A glutamate on a helix of the target, a DUF5811 family protein from Halobacteriales, lay beneath the CDR2 loop of the starting nanobody. Other acidic residues were nearby, along with a strand and the loop that followed it. All structures and binding effects described here were computed, and none was measured.

Target sequence: MHGNTPYTGPSEDADLSSEQLRTLQNDVASVTEQTRALLPDEFVVGSELTSRTDGTHGTVSVQPPVGRVISTGVPTDASDEEHSDLAHELAAGAALQVKRAISDVDPTAG

Starting nanobody: DVQLQASGGGSVQAGGSLRLSCVASQNISSFIYMGWYRQVPGSQRERVALIFRYRITYAGSVEGRFTISRDNAKNSIYLQMNNLKPEDSAVYYCRALKERYYWGQGTQVTVSS

Predicted starting complex, target first:
């Protein structure tokens, strides 16, 4: 449920400017889309923007079909290269959750 | 707030080695990543190596020569730099992502031919 951003109050200087907020939304969307492209449909990818006292934070999360949610923050100044790195990290972590769940059923390799 | 303290820079001859260290003021096991960036005057900071929970990534120009590692018990990451070249000369910065970015101060690496 991204896109429900706070308004007003402080303008440009107390929080992200309108341009900075739009950039963060686009960055979060980029990481989200790249993460979905790396994973099968059974993985649910979502994102959130959260306003906090130390600024606005973007988060992208993956719920694997088994295992815990894996998340990453998306900073306001992330480059395109960093978007790709974060997406691959999320995908790797989510896939590992499934792989470990399978191994826990049969831990003979130990 | 997270404080990052980088050290280990210096001057070496080409072909030499250096090891950079970065110590965090908090437990790094919860960080999304830590890593090293470098900057030559007049250029933007460029990624050198990042260590995530599940992956390590390197810039192509350093792959095979640099190794990033993490010691959670010491709240530290390291960059072992082997076979250094003059083009590796830069200020190296430690960076961490937790709830937001944190930067350490730079440490100078100078490689002479």
């Amino acid at each position: 449920m991204h896109g429900n951003t706070p308004y007003t109050g402080p303008s440009e200087d107390a929080d992200l400017s309108s341009e900075q907020l739009r950039t963060l939304q686009n960055d979060v969307a980029s990481v989200t889309e790249q993460t979905r492209a790396l994973l099968p449909d059974e993985f649910v990818v979502g994102s959130e923007l959260t306003s906090r006292t130390d600024g606005t934070h973007g988060t992208v999360s993956v719920q694997p079909p088994v295992g815990r949610v894996i998340s990453t923050g998306v900073p306001t100044d992330a480059s395109d290269e960093e978007h790709s790195d974060l997406a691959h990290e999320l995908a790797a972590g989510a896939a590992l959750q499934v792989k470990r769940a399978i191994s826990d059923v049969d831990p003979t390799a130990g | 707030d997270v404080q990052l303290q980088a050290s280990g820079g210096g001057s070496v001859q080409a072909g030499g080695s250096l090891r950079l260290s970065c110590v965090a003021s908090q437990n790094i096991s919860s960080f999304i990543y830590m890593g090293w960036y470098r900057q030559v005057p007049g250029s933007q900071r460029e990624r050198v190596a990042l260590i995530f929970r599940y992956r390590i990534t390197y810039a192509g120009s350093v792959e095979g020569r640099f190794t990033i590692s993490r010691d959670n018990a010491k709240n530290s990451i390291y960059l072992q730099m082997n076979n250094l070249k003059p083009e590796d000369s830069a200020v190296y910065y430690c960076r961490a992502l937790k709830e937001r970015y944190y930067w350490g101060q730079g440490t100078q690496v100078t490689v002479s031919s």

That glutamate was the target's E89. Elsewhere, the binder's R47 formed salt bridges with target E81 and D85, and its R95 with target D77 and E82. Each mutant was made from the current lead, the best design so far, and compared with it.

The first mutation, L97Q, replaced a CDR3 leucine that only grazed the target's G73, P75 and L86. Modelling suggested poorer binding. The mutant could not be placed reliably on the target, so its contacts were unknown, but a polar amide may have suited this nonpolar patch less well.

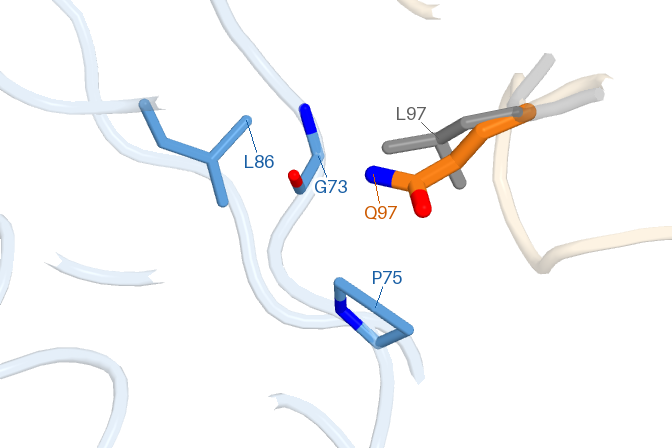
L97Q is overlaid on the earlier design's pose, with the old side chain in gray, the new one in orange and target G73, P75 and L86 in blue. Only one of the repeated predictions is pictured each time, with dashes for its possible hydrogen bonds; the text follows the consensus of the predictions, so the two can differ.

R53N shortened a CDR2 arginine that made a backbone hydrogen bond to target E89. Against the current lead, the mutant ranked lower for predicted binding. No dependable pose emerged. Asparagine could in principle have made the same backbone bond, so that contact did not explain the loss.

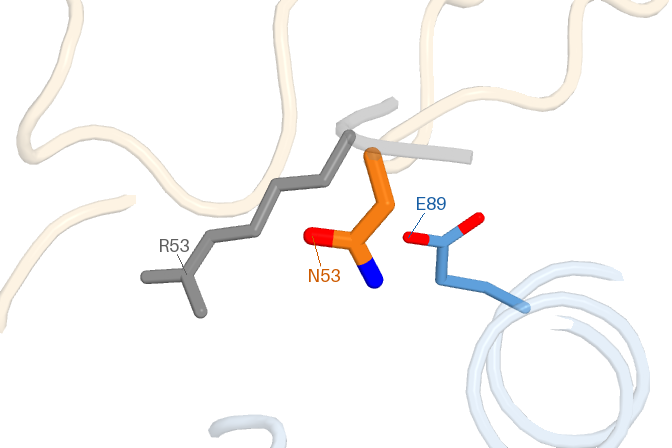
R53N is overlaid on the earlier pose beside target E89.

Y54Q altered the next CDR2 residue, which packed against target E89, G93 and L96 and hydrogen-bonded to E89 through its backbone. The mutant showed reduced binding in the prediction, and its placement was uncertain. Glutamine probably could not cover the helix surface as a broad ring did.

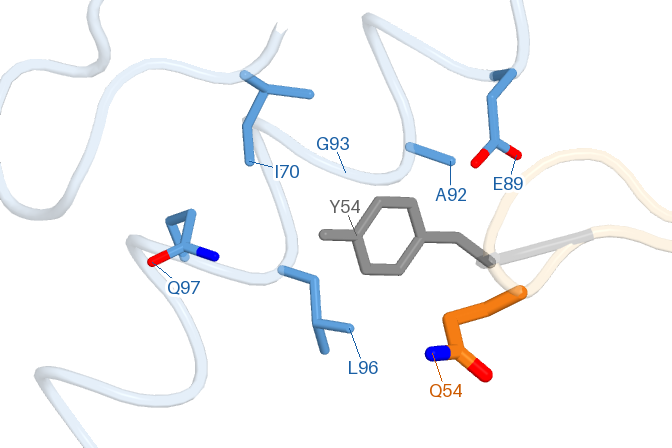
Y54Q is overlaid on the earlier pose with target I70, E89, A92, G93, L96 and Q97.

In CDR1, I32E put a carboxylate where isoleucine had rested on T72 of the target's strand. Binding was assessed as likely to be weaker than that of the current lead. The model settled on no clear arrangement; losing a nonpolar contact while adding negative charge near an acidic site was a plausible cause.

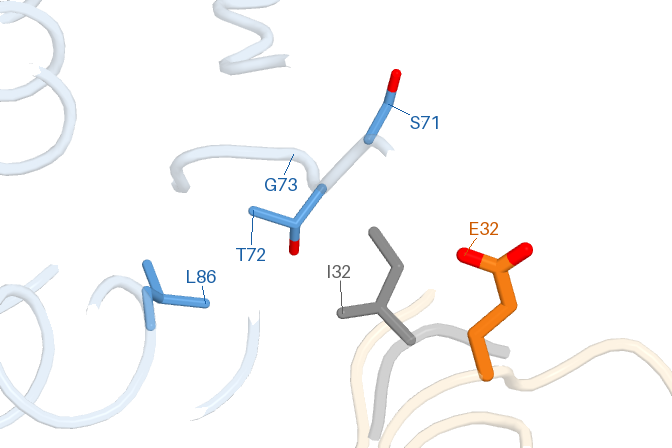
I32E is shown with target S71, T72, G73 and L86.

Y54M exchanged the binder's ring over target E89, G93 and L96 for a flexible, nonpolar chain. Swapping in methionine was predicted to leave the nanobody a weaker binder. No trustworthy pose was found, but the result suggested that hydrophobicity alone could not replace the shape of tyrosine.

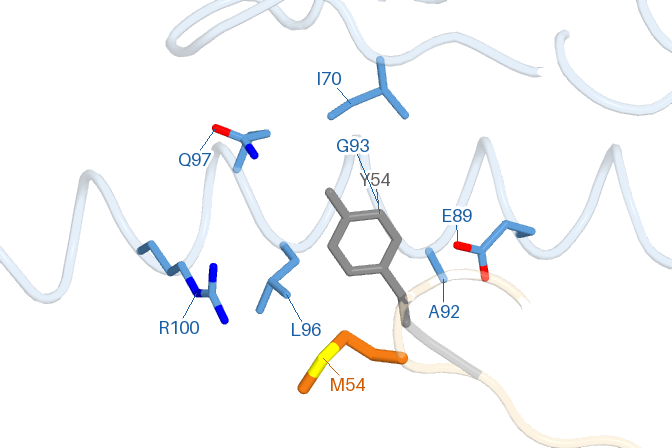
Y54M is overlaid on the earlier pose with target I70, E89, A92, G93, L96, Q97 and R100.

I32R placed a positive charge at the CDR1 position that touched target T72. The change hurt predicted binding and left the complex poorly defined. Since both charges had fared badly, the loss of a compact nonpolar side chain seemed a better explanation than the sign of the charge.

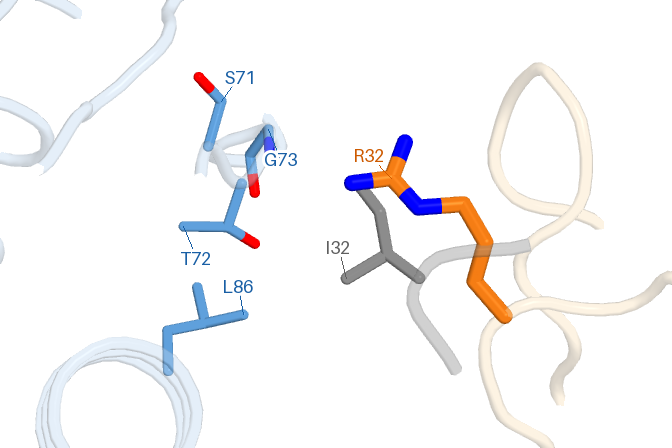
I32R is shown with target S71, T72, G73 and L86.

F52V reduced the size of a CDR2 residue that lay against target D85 and E89. The calculation pointed to poorer binding, with no reliable placement. Acidic side chains have methylene groups on which a ring can rest, and valine may have been too short to reach them.

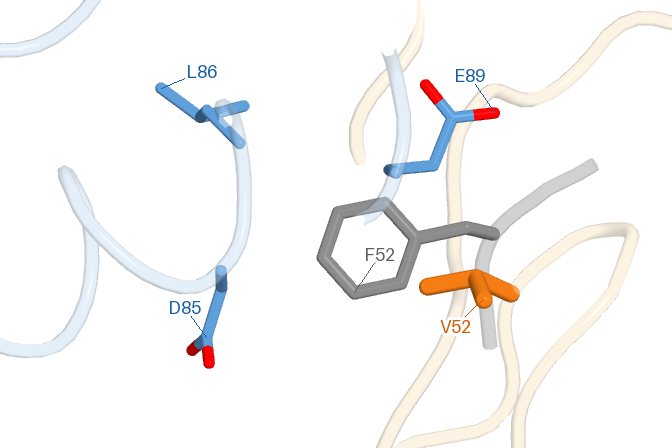
F52V is shown with target D85, L86 and E89.

F52K replaced the same ring with lysine, setting a positive charge beside target D85 and E89. Compared with the current lead, it ranked lower for predicted binding. The pose was too uncertain to establish a salt bridge. The ring's packing was apparently worth more here than a complementary charge.

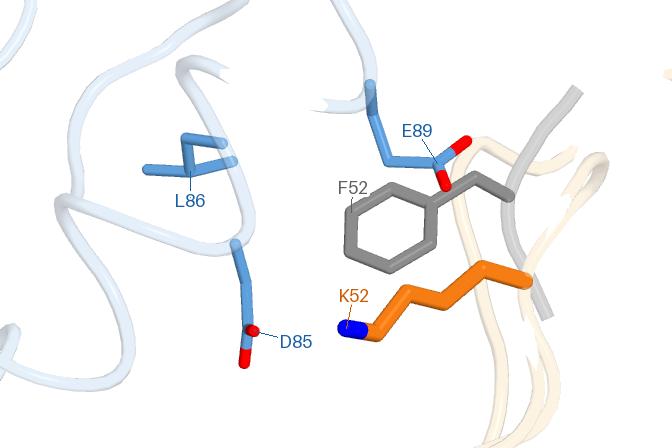
F52K is shown with target D85, L86 and E89.

R55L removed a CDR2 arginine that hydrogen-bonded to the backbone of target D85 and leaned on H88 and E89. The mutant showed improved predicted binding and became the current lead. Leucine gave up the bond to D85 but packed against target H88, E89 and A92, and its backbone bonded to E89. The binder's Y101 also gained packing against target E82. A shorter nonpolar side chain probably let the loop fit the helix more closely, even at the cost of a positive charge.

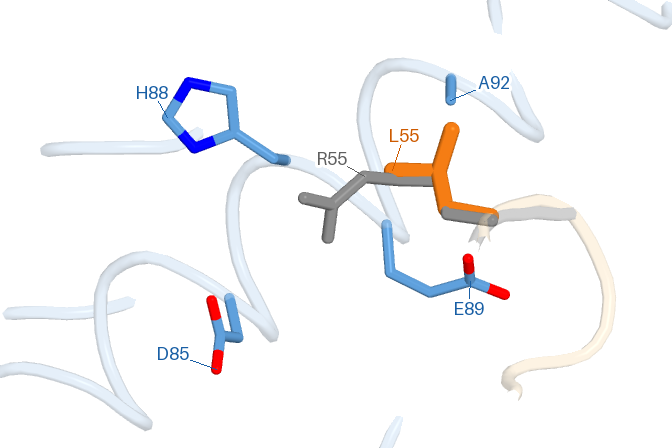
R55L is shown with target D85, H88, E89 and A92.

T57K lengthened a CDR2 residue that had scarcely reached target D85. Its binding was computed to be stronger than that of the current lead, and the mutation was carried forward with R55L. The lysine formed a salt bridge with D85. The gain probably came from adding a charge pair where there was little existing contact to sacrifice.

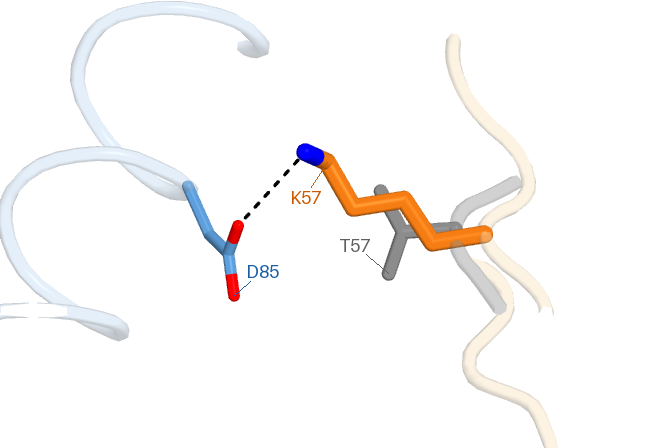
T57K is shown beside target D85.

I32H introduced an imidazole ring in place of the CDR1 isoleucine, which now rested against target G73. The swap was predicted to leave the nanobody a far weaker binder. No convincing pose resulted. As with glutamate and arginine, a more polar group may have fitted poorly against the strand.

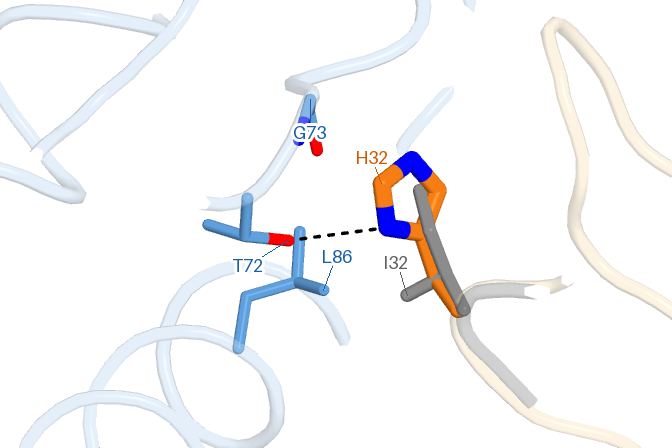
I32H is shown with target T72, G73 and L86.

L55I moved the branch point of the binder leucine that touched target H88, E89 and A92. The change helped predicted binding, and the current lead now carried I55 and K57. Isoleucine kept the packing on H88 and E89 and the backbone bond to E89, but lost the contact with A92. The contacts did not explain the gain, although branching nearer the backbone might have steadied the loop.

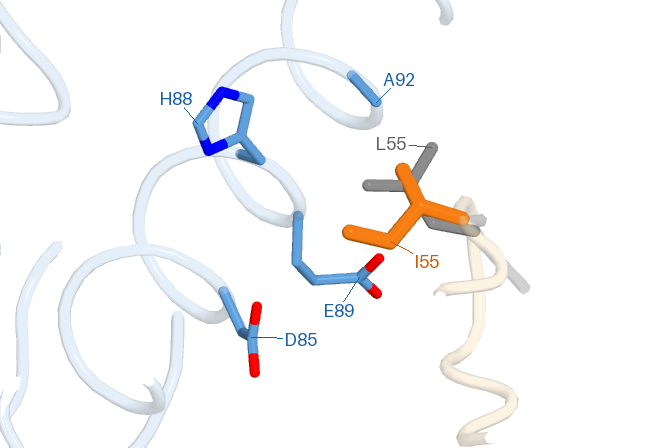
L55I is shown with target D85, H88, E89 and A92.

Y101F removed the hydroxyl from a CDR3 tyrosine that packed against target P75, D77 and E82 and hydrogen-bonded to E82. Modelling suggested much poorer binding. Phenylalanine still met P75 and E82, and touched target A78 instead of D77, but the hydrogen bond was gone. Because much of the packing survived, the lost bond to the carboxylate was the likeliest cause.

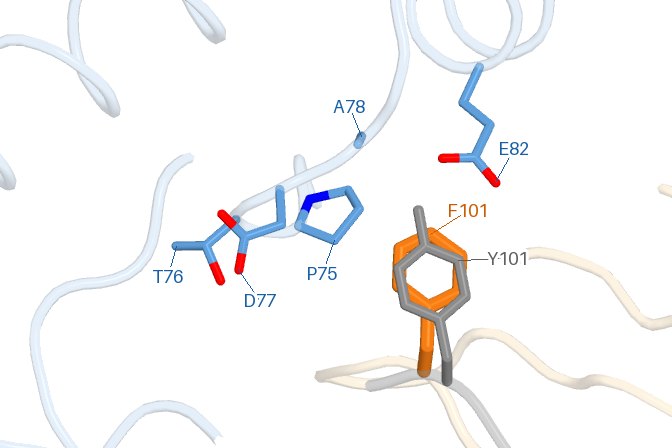
Y101F is shown with target P75, T76, D77, A78 and E82.

I32H was then tried in the lead containing I55, where the binder's I32 still lay on target G73. Against the current lead, the mutant ranked far lower for predicted binding. This time histidine had a defined position, packing on target T72 and G73 and hydrogen-bonding to the backbone of G73. These added contacts did not account for the decline; perhaps they failed to repay the cost of stripping water from a polar ring.

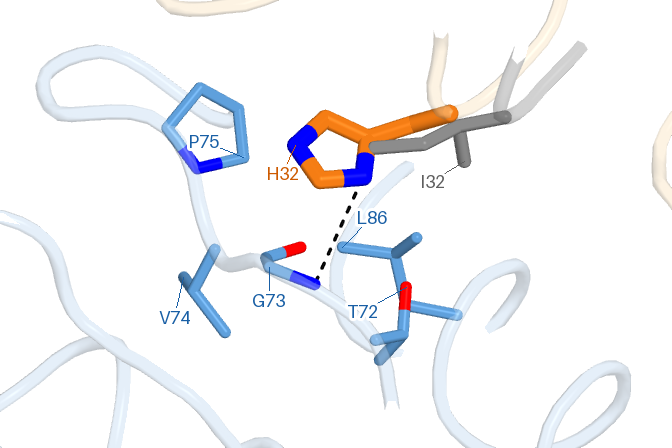
I32H is shown with target T72, G73, V74, P75 and L86.

R53H put a ring at the CDR2 position whose backbone bonded to target E89. The mutant showed sharply reduced predicted binding and could not be positioned with confidence. Together with R53N, this hinted that arginine contributed something beyond its visible contact, perhaps loop shape or attraction to the acidic surface.

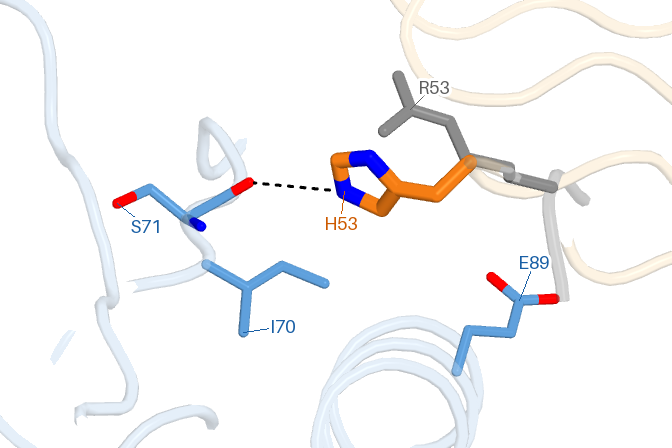
R53H is shown with target I70, S71 and E89.

F52N substituted a small amide for the binder's ring on target D85 and E89. Its computed binding was far weaker than that of the current lead, and its placement was unresolved. Nonpolar, charged and neutral polar replacements had now all lost ground, consistent with a need for the broad aromatic face.

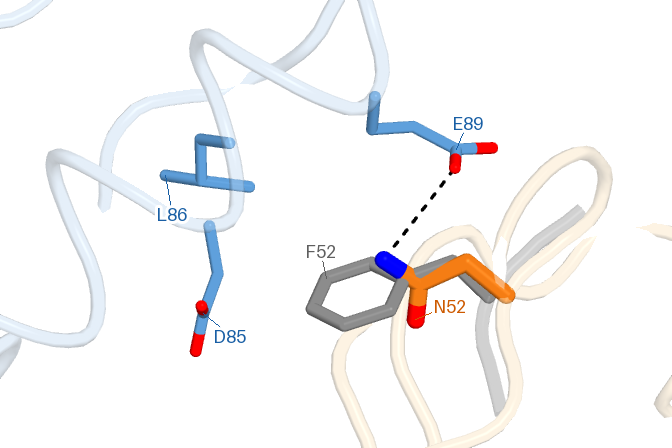
F52N is shown with target D85, L86 and E89.

R100K changed an arginine in the binder's CDR3 that had no persistent contact with the target. Swapping in lysine was predicted to leave an about equally good binder, and the current lead was retained. Lysine found no lasting partner either, so conserving the charge away from the interface presumably changed little.

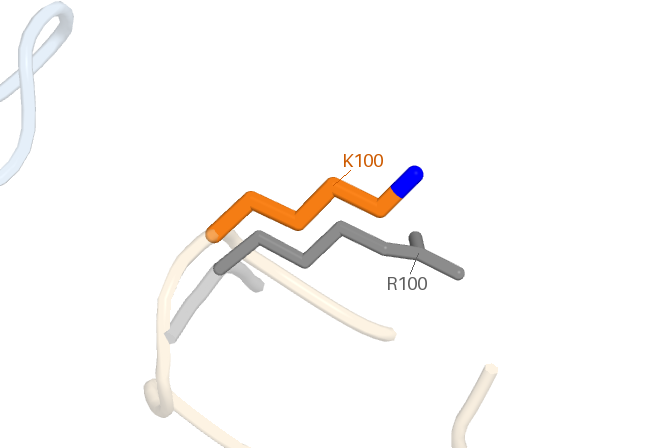
R100K is shown with no target residue near enough to be drawn.

Y54T shortened the CDR2 tyrosine, which by then covered target E89, A92, G93 and L96 and retained its backbone bond to E89. The change greatly hurt predicted binding, and no reliable complex was obtained. Threonine, like glutamine and methionine, probably could not provide a flat surface over the space left by the target's glycine.

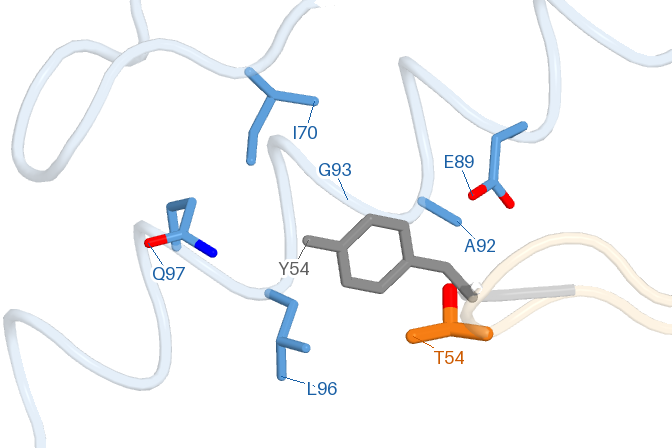
Y54T is overlaid on the earlier pose with target I70, E89, A92, G93, L96 and Q97.

I55G removed the side chain from the binder residue that packed against target H88 and E89 and made a backbone bond to E89. The calculation suggested far poorer binding. Glycine only brushed E89, and the losses spread: binder I32 no longer packed on target G73, binder Y33 lost a hydrogen bond to target E82, and binder K57 lost its packing on target D85. Less bulk and a more flexible backbone had probably loosened the fit well beyond the mutation.

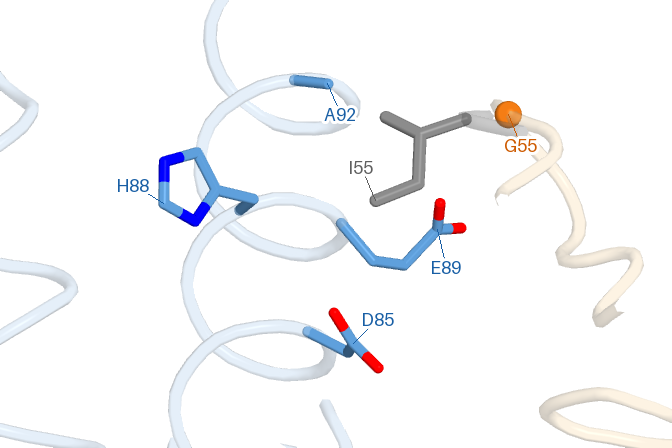
I55G is shown with target D85, H88, E89 and A92.

The best design overall carried R55I, reached by way of leucine, and T57K. It ranked far above the starting nanobody for predicted binding, and its interface was modelled with confidence.

Final nanobody: DVQLQASGGGSVQAGGSLRLSCVASQNISSFIYMGWYRQVPGSQRERVALIFRYIIKYAGSVEGRFTISRDNAKNSIYLQMNNLKPEDSAVYYCRALKERYYWGQGTQVTVSS

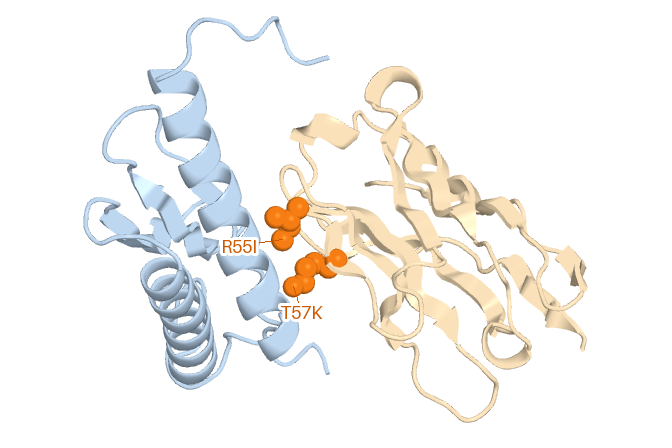
The whole final complex is shown with the target in pale blue, the binder in pale orange and the side chains that differ from the start as orange spheres.

For this target, the predictions favored a CDR2 loop fitted closely to the helix around E89, with backbone hydrogen bonds from binder positions 53, 54 and 55. They preferred aromatic rings at 52 and 54, arginine at 53, and a branched nonpolar side chain at 55, where isoleucine was the best tried. Outside that loop, they favored the binder's nonpolar I32 against the target strand and its Y101, hydroxyl included, at target E82. Leucine was preferred to glutamine at binder position 97, beside target P75.

Positive charge was favored where it reached a carboxylate without displacing good packing, as binder K57 did at target D85. The binder's R47 and R95 also formed salt bridges in the final model, and Y33 a hydrogen bond, although none was tested by mutation. The predictions argued against charged or polar residues at binder position 32, glycine at 55, and trading the rings at 52 and 54 for smaller or more flexible side chains, even when a new charge seemed to complement the acidic surface.